The target is a Roadblock/LAMTOR2 domain-containing protein from a Thorarchaeota archaeon.

Target sequence: MSVGIAREIMDVLESVSRPLRDNGSFLLTDERGLIIAERLVADVPTNAFAAMASLMAHTAKRVLSSLGGSGNTTVTVVSDDFEIHSRGFLVRNKMFQLSVVVHRPRGRFAYLRHRSLRRGNVERLLGKAADEIQWKLQAHIGEDSALENIAHTQH

Starting minibinder: MKEFEELSPEEFEELAKKLDEEVSRVIEELKAKGASKKEILKEVYEVFAEYFKAFMGNGNVKVKDVDLGL

Predicted structure:
Amino acid sequence: MSVGIAREIMDVLESVSRPLRDNGSFLLTDERGLIIAERLVADVPTNAFAAMASLMAHTAKRVLSSLGGSGNTTVTVVSDDFEIHSRGFLVRNKMFQLSVVVHRPRGRFAYLRHRSLRRGNVERLLGKAADEIQWKLQAHIGEDSALENIAHTQH
Amino acid sequence: MKEFEELSPEEFEELAKKLDEEVSRVIEELKAKGASKKEILKEVYEVFAEYFKAFMGNGNVKVKDVDLGL
């Protein structure tokens, strides 16, 4: 991945991390579950999350297809201590996943103090970031293909 | 989240294969019983939740919900 697209992706991750007050760790993975970009705010086992995010999105798409549906999916797993949300999307028929891990707030009045961590807001920010990254990746892959073709035909 | 060691590529492939085999088996068993699509979906995600717990922190991770945003 070029330096320019990597910077653009990191800018997107930064923009959605601010409304979460840096309580969300983001991972972008490709079709094989390889980490493309990350912005971590906690000690997250990144390879494990990347693998599970890929499996989550692939499984969701497989089941959606079996049910006759289409479109992007968001899978959410909720535990006592954290939530993980993974949104799968296609770029040129390859599945990518943007995932966010948030620690659930603890203590008395926790959700009053951490309204930004409510599931609906996390899902909204994840969807916004995923859509923007999908757009940038689609444009970048088209540009790289065109540049590669130009290089092969030029003398 | 509890401590986790990095998986080798071989360990990841084995895990993915086991998960795929179990998901496929659950789907086929429930289809044979005439289960609804909604029931099949719930059971597949229960399988996934068990793998998730094994990965992300044994003993202290309790999966409370798995939701497809369909």

Every structure and every change in binding described here was predicted by computation, not measured.

The first mutant, L19I+V66M, ranked about the same as the starting design. I19 lay against target L55 as the leucine had, so this helix position seemed to accept either branched side chain. In the binder's strand, V66 had rested on target V77, whereas the longer methionine only grazed target T76 and V77. Neither change was kept.

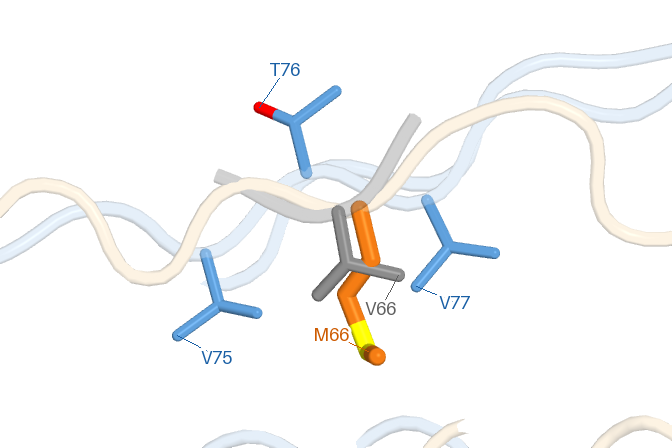
V66M beside target V75, T76 and V77, with the old side chain in gray, the new one in orange and target residues in blue. Here and below, any dashes link polar atoms that lie close in one sampled model; the description keeps to bonds found in a majority of the models.

L19M+F52N was less likely to bind, by the model, and could not be placed on the target with confidence. Binder L19 had touched target L55, and binder F52 had covered a hydrophobic patch of target M52, V77, F82 and I84. A small, polar asparagine would cover that patch poorly, although the methionine may also have contributed.

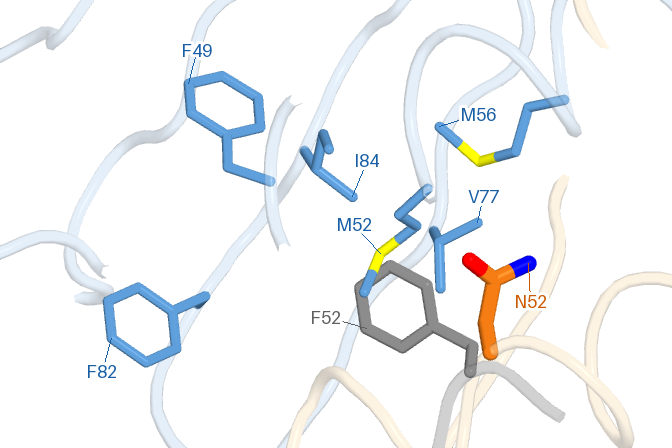
F52N with target F49, M52, M56, V77, F82 and I84.

M1F+G69S left predicted binding essentially unchanged. The binder's first residue moved from target P45 and F82 to A42, V44, V101 and H103. Near the other end, S69 lost the glycine's backbone hydrogen bond to target T74 and merely brushed target N72. Both ends of the binder apparently could rearrange at little net cost.

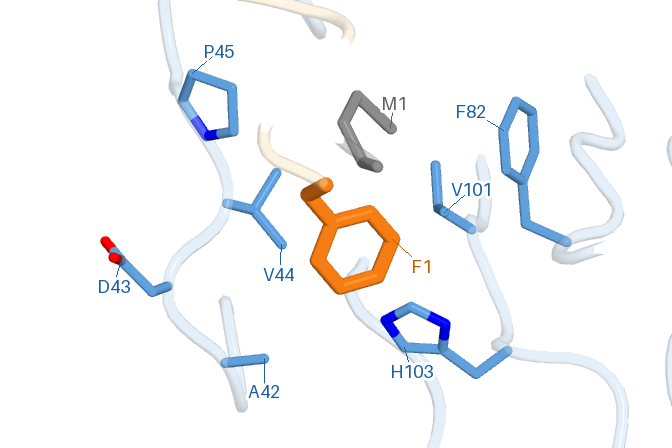
M1F with target A42, D43, V44, P45, F82, V101 and H103.

K37N+D65N also ranked level with the start. N37 leaned on target L67, as the lysine had. N65 gave up the aspartate's salt bridge to target R119 and its backbone hydrogen bond to target V78, keeping only light contact with target T76 and R119. That salt bridge therefore looked dispensable in this design.

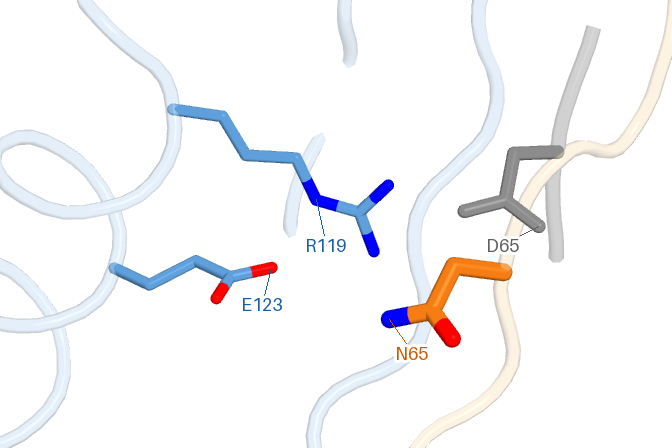
D65N near target R119 and E123, with the old binder laid onto the new pose.

With M1L+D65Y, the model again found no real difference. L1 had no lasting hold on the target, where the methionine had met target P45 and F82. Y65 preserved the backbone bond to target V78 and lay against target R119 in place of the salt bridge, a second hint that this position did not require a charge.

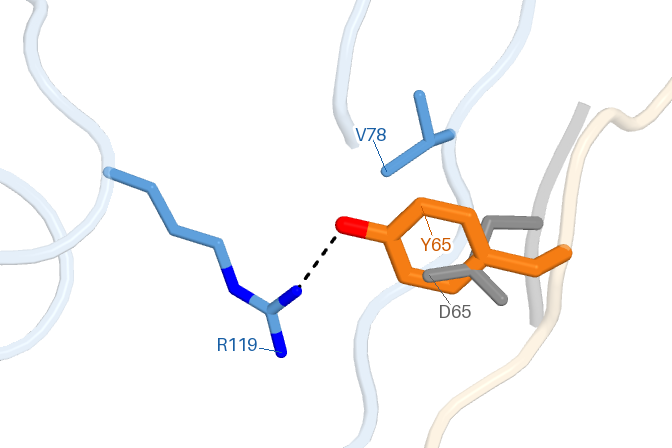
D65Y with target V78 and R119.

E5D+Y45F was predicted to bind more tightly and became the best design so far. Neither original residue had made persistent contact. D5 only skimmed target P45, N47 and A48, but F45, in the binder's second helix, settled against target T59 and V75. Removing the tyrosine hydroxyl plausibly let the ring enter a largely nonpolar site, though the two changes were not tested apart.

The binder's strand also changed register, meaning that its residues paired with different partners: K62 took over from K64 the backbone bond to target V78. Elsewhere, binder V23 reached target R62, and binder K37 hydrogen-bonded to the backbone of target L67.

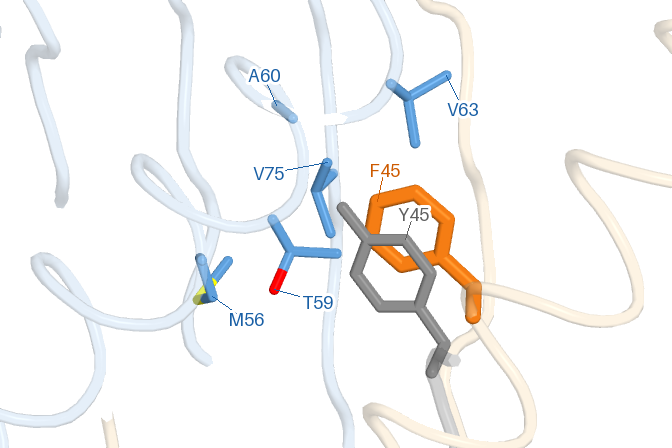
Y45F with target M56, T59, A60, V63 and V75.

Built on that design, F12Y+L68N ranked far worse, with no reliable bound structure. Binder F12 had sat on target A51 and L55, and binder L68 on target A60, V63 and T73. Each change brought a polar group to a mostly nonpolar contact, so either could have been responsible.

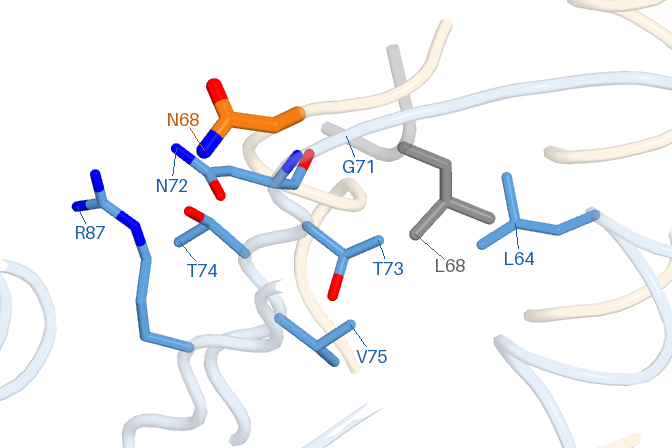
L68N laid onto the earlier design's pose, with target L64, G71, N72, T73, T74, V75 and R87.

D67E+L68M was more likely to bind, by the model, and both changes were carried forward. E67 made the same backbone hydrogen bond to target T74 as the aspartate. M68 retained the leucine's contacts with target A60, V63 and T73 and extended to target L64. A longer, flexible, still hydrophobic side chain may have filled this site better, though the glutamate's share was unknown.

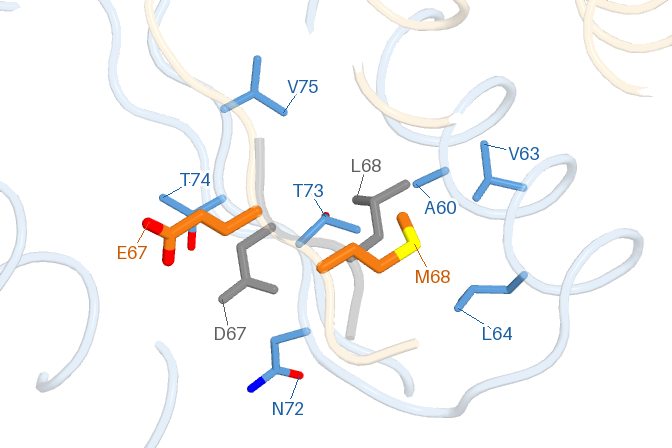
L68M and D67E with target A60, V63, L64, N72, T73, T74 and V75.

D5E+E67L was predicted to bind much more weakly than the best design so far. Position 5 remained marginal, trading faint contact with target N47 and A48 for T46. Binder L67, however, bonded to the backbone of target T76 instead of T74 and lay against target R119. The whole binder shifted, losing the bond from its K62 to target V78 and the contact of its I27 with target R62. The leucine may have favored a poorer strand register.

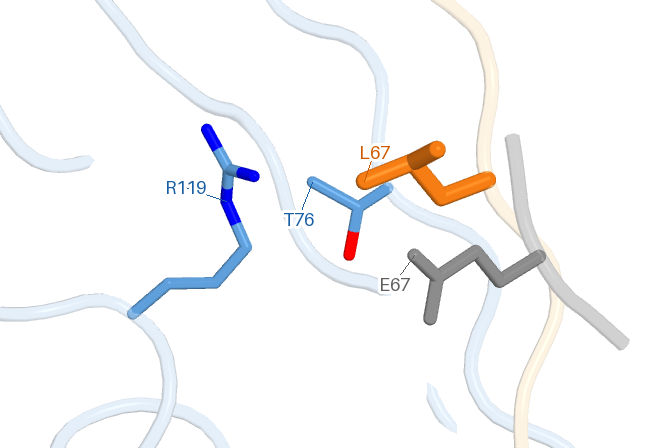
E67L near target T76 and R119, with the old binder laid onto the new pose.

F48Q+E67R ranked far worse. Binder F48 had spanned target M52, L55 and M56. The glutamine kept M56 and hydrogen-bonded to target T59, but left M52 and L55. R67 lost the backbone bond to target T74 and brought a positive charge close to target R119. Reduced hydrophobic cover and charge repulsion were both plausible costs.

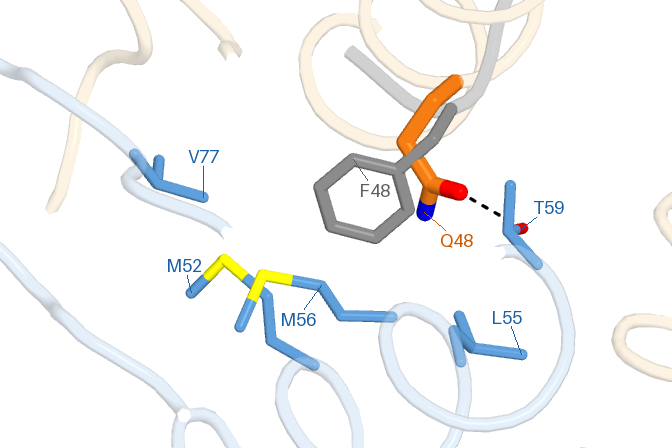
F48Q with target M52, L55, M56, T59 and V77.

By the model, F45M+F48W was much less likely to bind. M45 held none of the phenylalanine's contacts with target T59, A60 and V75. W48 left target M52, L55 and M56 for A60 and T59, hydrogen-bonding to the threonine. Binder V23 and I27 also came off target R62. Both replacements were hydrophobic, which suggested that shape mattered here as well.

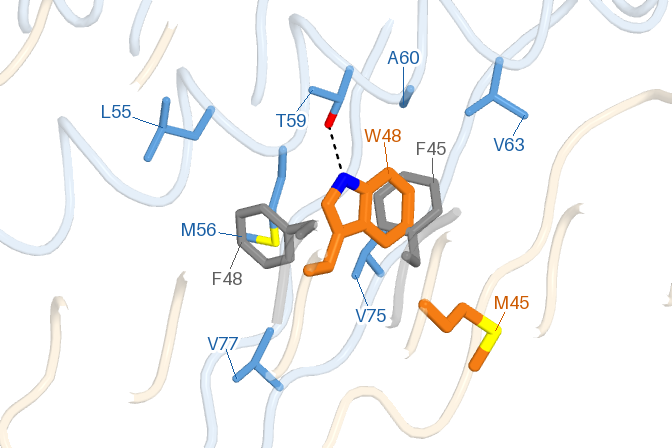
F48W and F45M with target L55, M56, T59, A60, V63, V75 and V77.

F12E+I27V brought a large fall in predicted binding. Where binder F12 had covered target A51, S54 and L55, the glutamate touched only A51. Binder I27 had lain along target R62, V63 and S66, while the shorter valine just reached target S66 and L67. Both changes removed nonpolar surface from the binder's first helix, probably loosening its fit.

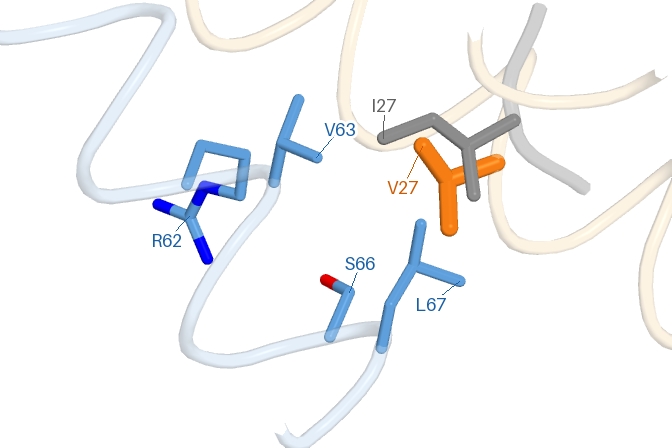
I27V with target R62, V63, S66 and L67.

F4I+F48I ranked far below the best design so far. I4 did not maintain the ring's contact with target A48 and A51. I48 met target M56 and T59 but missed M52 and L55, as glutamine and tryptophan had. That shared loss suggested that phenylalanine fitted position 48 particularly well, although each replacement came with a second change.

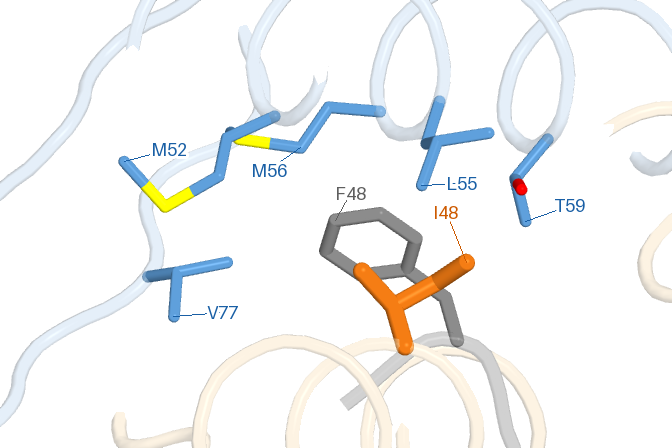
F48I with target M52, L55, M56, T59 and V77.

F52K+N58G was far less likely to bind, by the model, which found no convincing placement for it. Binder F52 had rested on target M52 and V77, whereas loop residue N58 had no regular partner on the target. As with asparagine earlier, a polar replacement for F52 was the likelier cause, though glycine might also have loosened the loop.

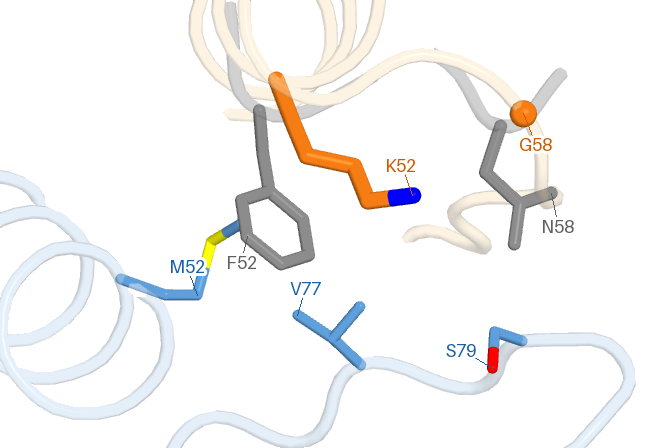
F52K and N58G with target M52, V77 and S79.

D5L+V66Q likewise ranked far worse and gave no dependable pose. Binder D5 had only skirted target N47 and A48, while binder V66, since the register change, had sat on target V75. Methionine had been tolerated at 66 in the original register, so the trouble may have been glutamine's polarity or the new surroundings. An effect of L5 could not be excluded.

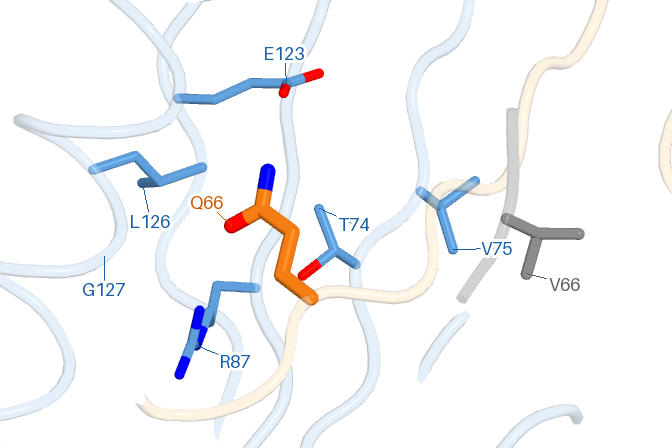
V66Q laid onto the earlier design's pose, with target T74, V75, R87, E123, L126 and G127.

K64V+G69N ranked better and was adopted as the best design so far. V64 preserved the lysine's backbone bond to target T76 and its contacts with target T76 and V78, without placing a positive charge near target R119. Valine also generally suits strands. N69 made backbone hydrogen bonds to target S70 and N72, replacing the glycine's bond to target G71. Relief of repulsion and a better-anchored tail could each have helped.

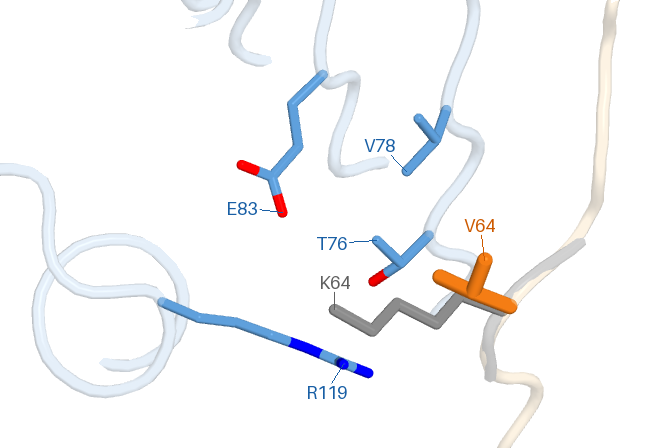
K64V with target T76, V78, E83 and R119.

N60V+V61T was predicted to bind more weakly than this new design. Binder N60 had hydrogen-bonded to target D80, which a valine side chain cannot do, and V60 made only glancing contact with target V77. T61 gained a hydrogen bond to the backbone of target V78, where the valine had been loosely apposed, but that apparently did not compensate.

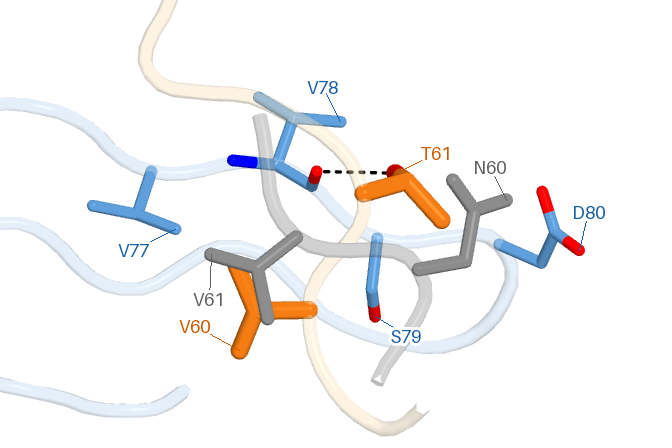
V61T and N60V with target V77, V78, S79 and D80.

F12W+N69Y ranked much worse. W12 stayed on target A51 and L55 but lost S54. Y69 forfeited the backbone bonds to target S70 and N72, only brushing target N72 and T74, and the bond from binder N60 to target D80 disappeared too. Either larger side chain may have fitted badly.

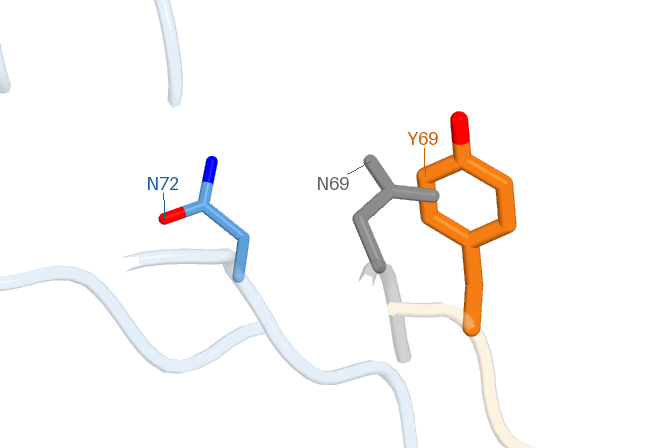
N69Y near target N72, with the old binder laid onto the new pose.

L41A+V61I made no appreciable difference to the ranking and was not kept. Shortening binder L41 weakened its contact with target V63, while I61, like the valine, stayed at the fringe of target V77, V78 and S79. Neither position seemed very sensitive to these changes in size.

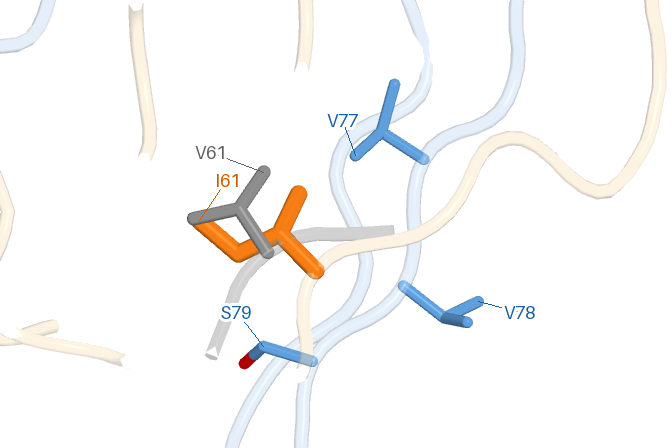
V61I with target V77, V78 and S79.

The best design overall was the one produced by K64V+G69N, carrying E5D+Y45F+K64V+D67E+L68M+G69N relative to the start. It ranked far better than the starting design, and its interface was predicted with confidence.

Final sequence: MKEFDELSPEEFEELAKKLDEEVSRVIEELKAKGASKKEILKEVFEVFAEYFKAFMGNGNVKVVDVEMNL

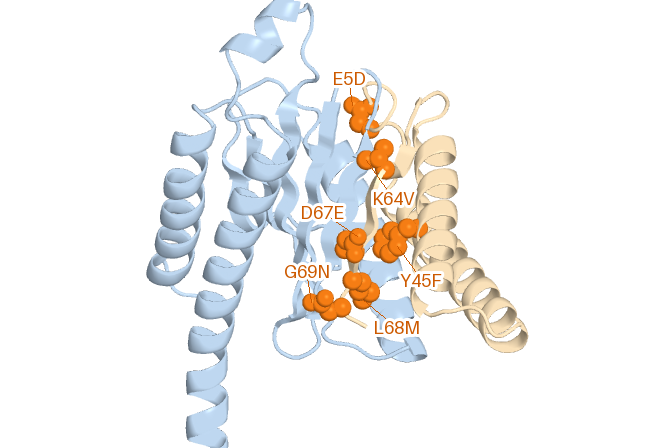
The whole final complex, with the target in pale blue, the binder in pale orange and the side chains that differ from the start as orange spheres.

The predictions favored a binder that covered the target's helical face from A48 to L67 with well-fitted hydrophobic side chains. Phenylalanine was preferred at binder position 45 against target T59, A60 and V75, at 48 against target M52, L55 and M56, at 52 against target M52, and at 12 against target A51, S54 and L55. Binder F4 and I27 extended this cover, while binder D20 and S24 supplied a salt bridge and a hydrogen bond to target R62.

They also favored a binder strand paired with target T74, T76 and V78. Along it, the preferred residues were valine at 64 and 66, an acidic residue at 67, and methionine at 68 reaching target A60, V63 and L64. Binder N60 and N69 secured its ends with hydrogen bonds to target D80 and to the backbone of target S70 and N72.

Because changes came in pairs, these individual preferences remained inferences. With that limit, the predictions argued against polar residues at binder positions 12, 48, 52, 66 and 68, against replacing the interface phenylalanines even with other hydrophobic residues, against a bulky ring at 69, and against positive charge near target R119.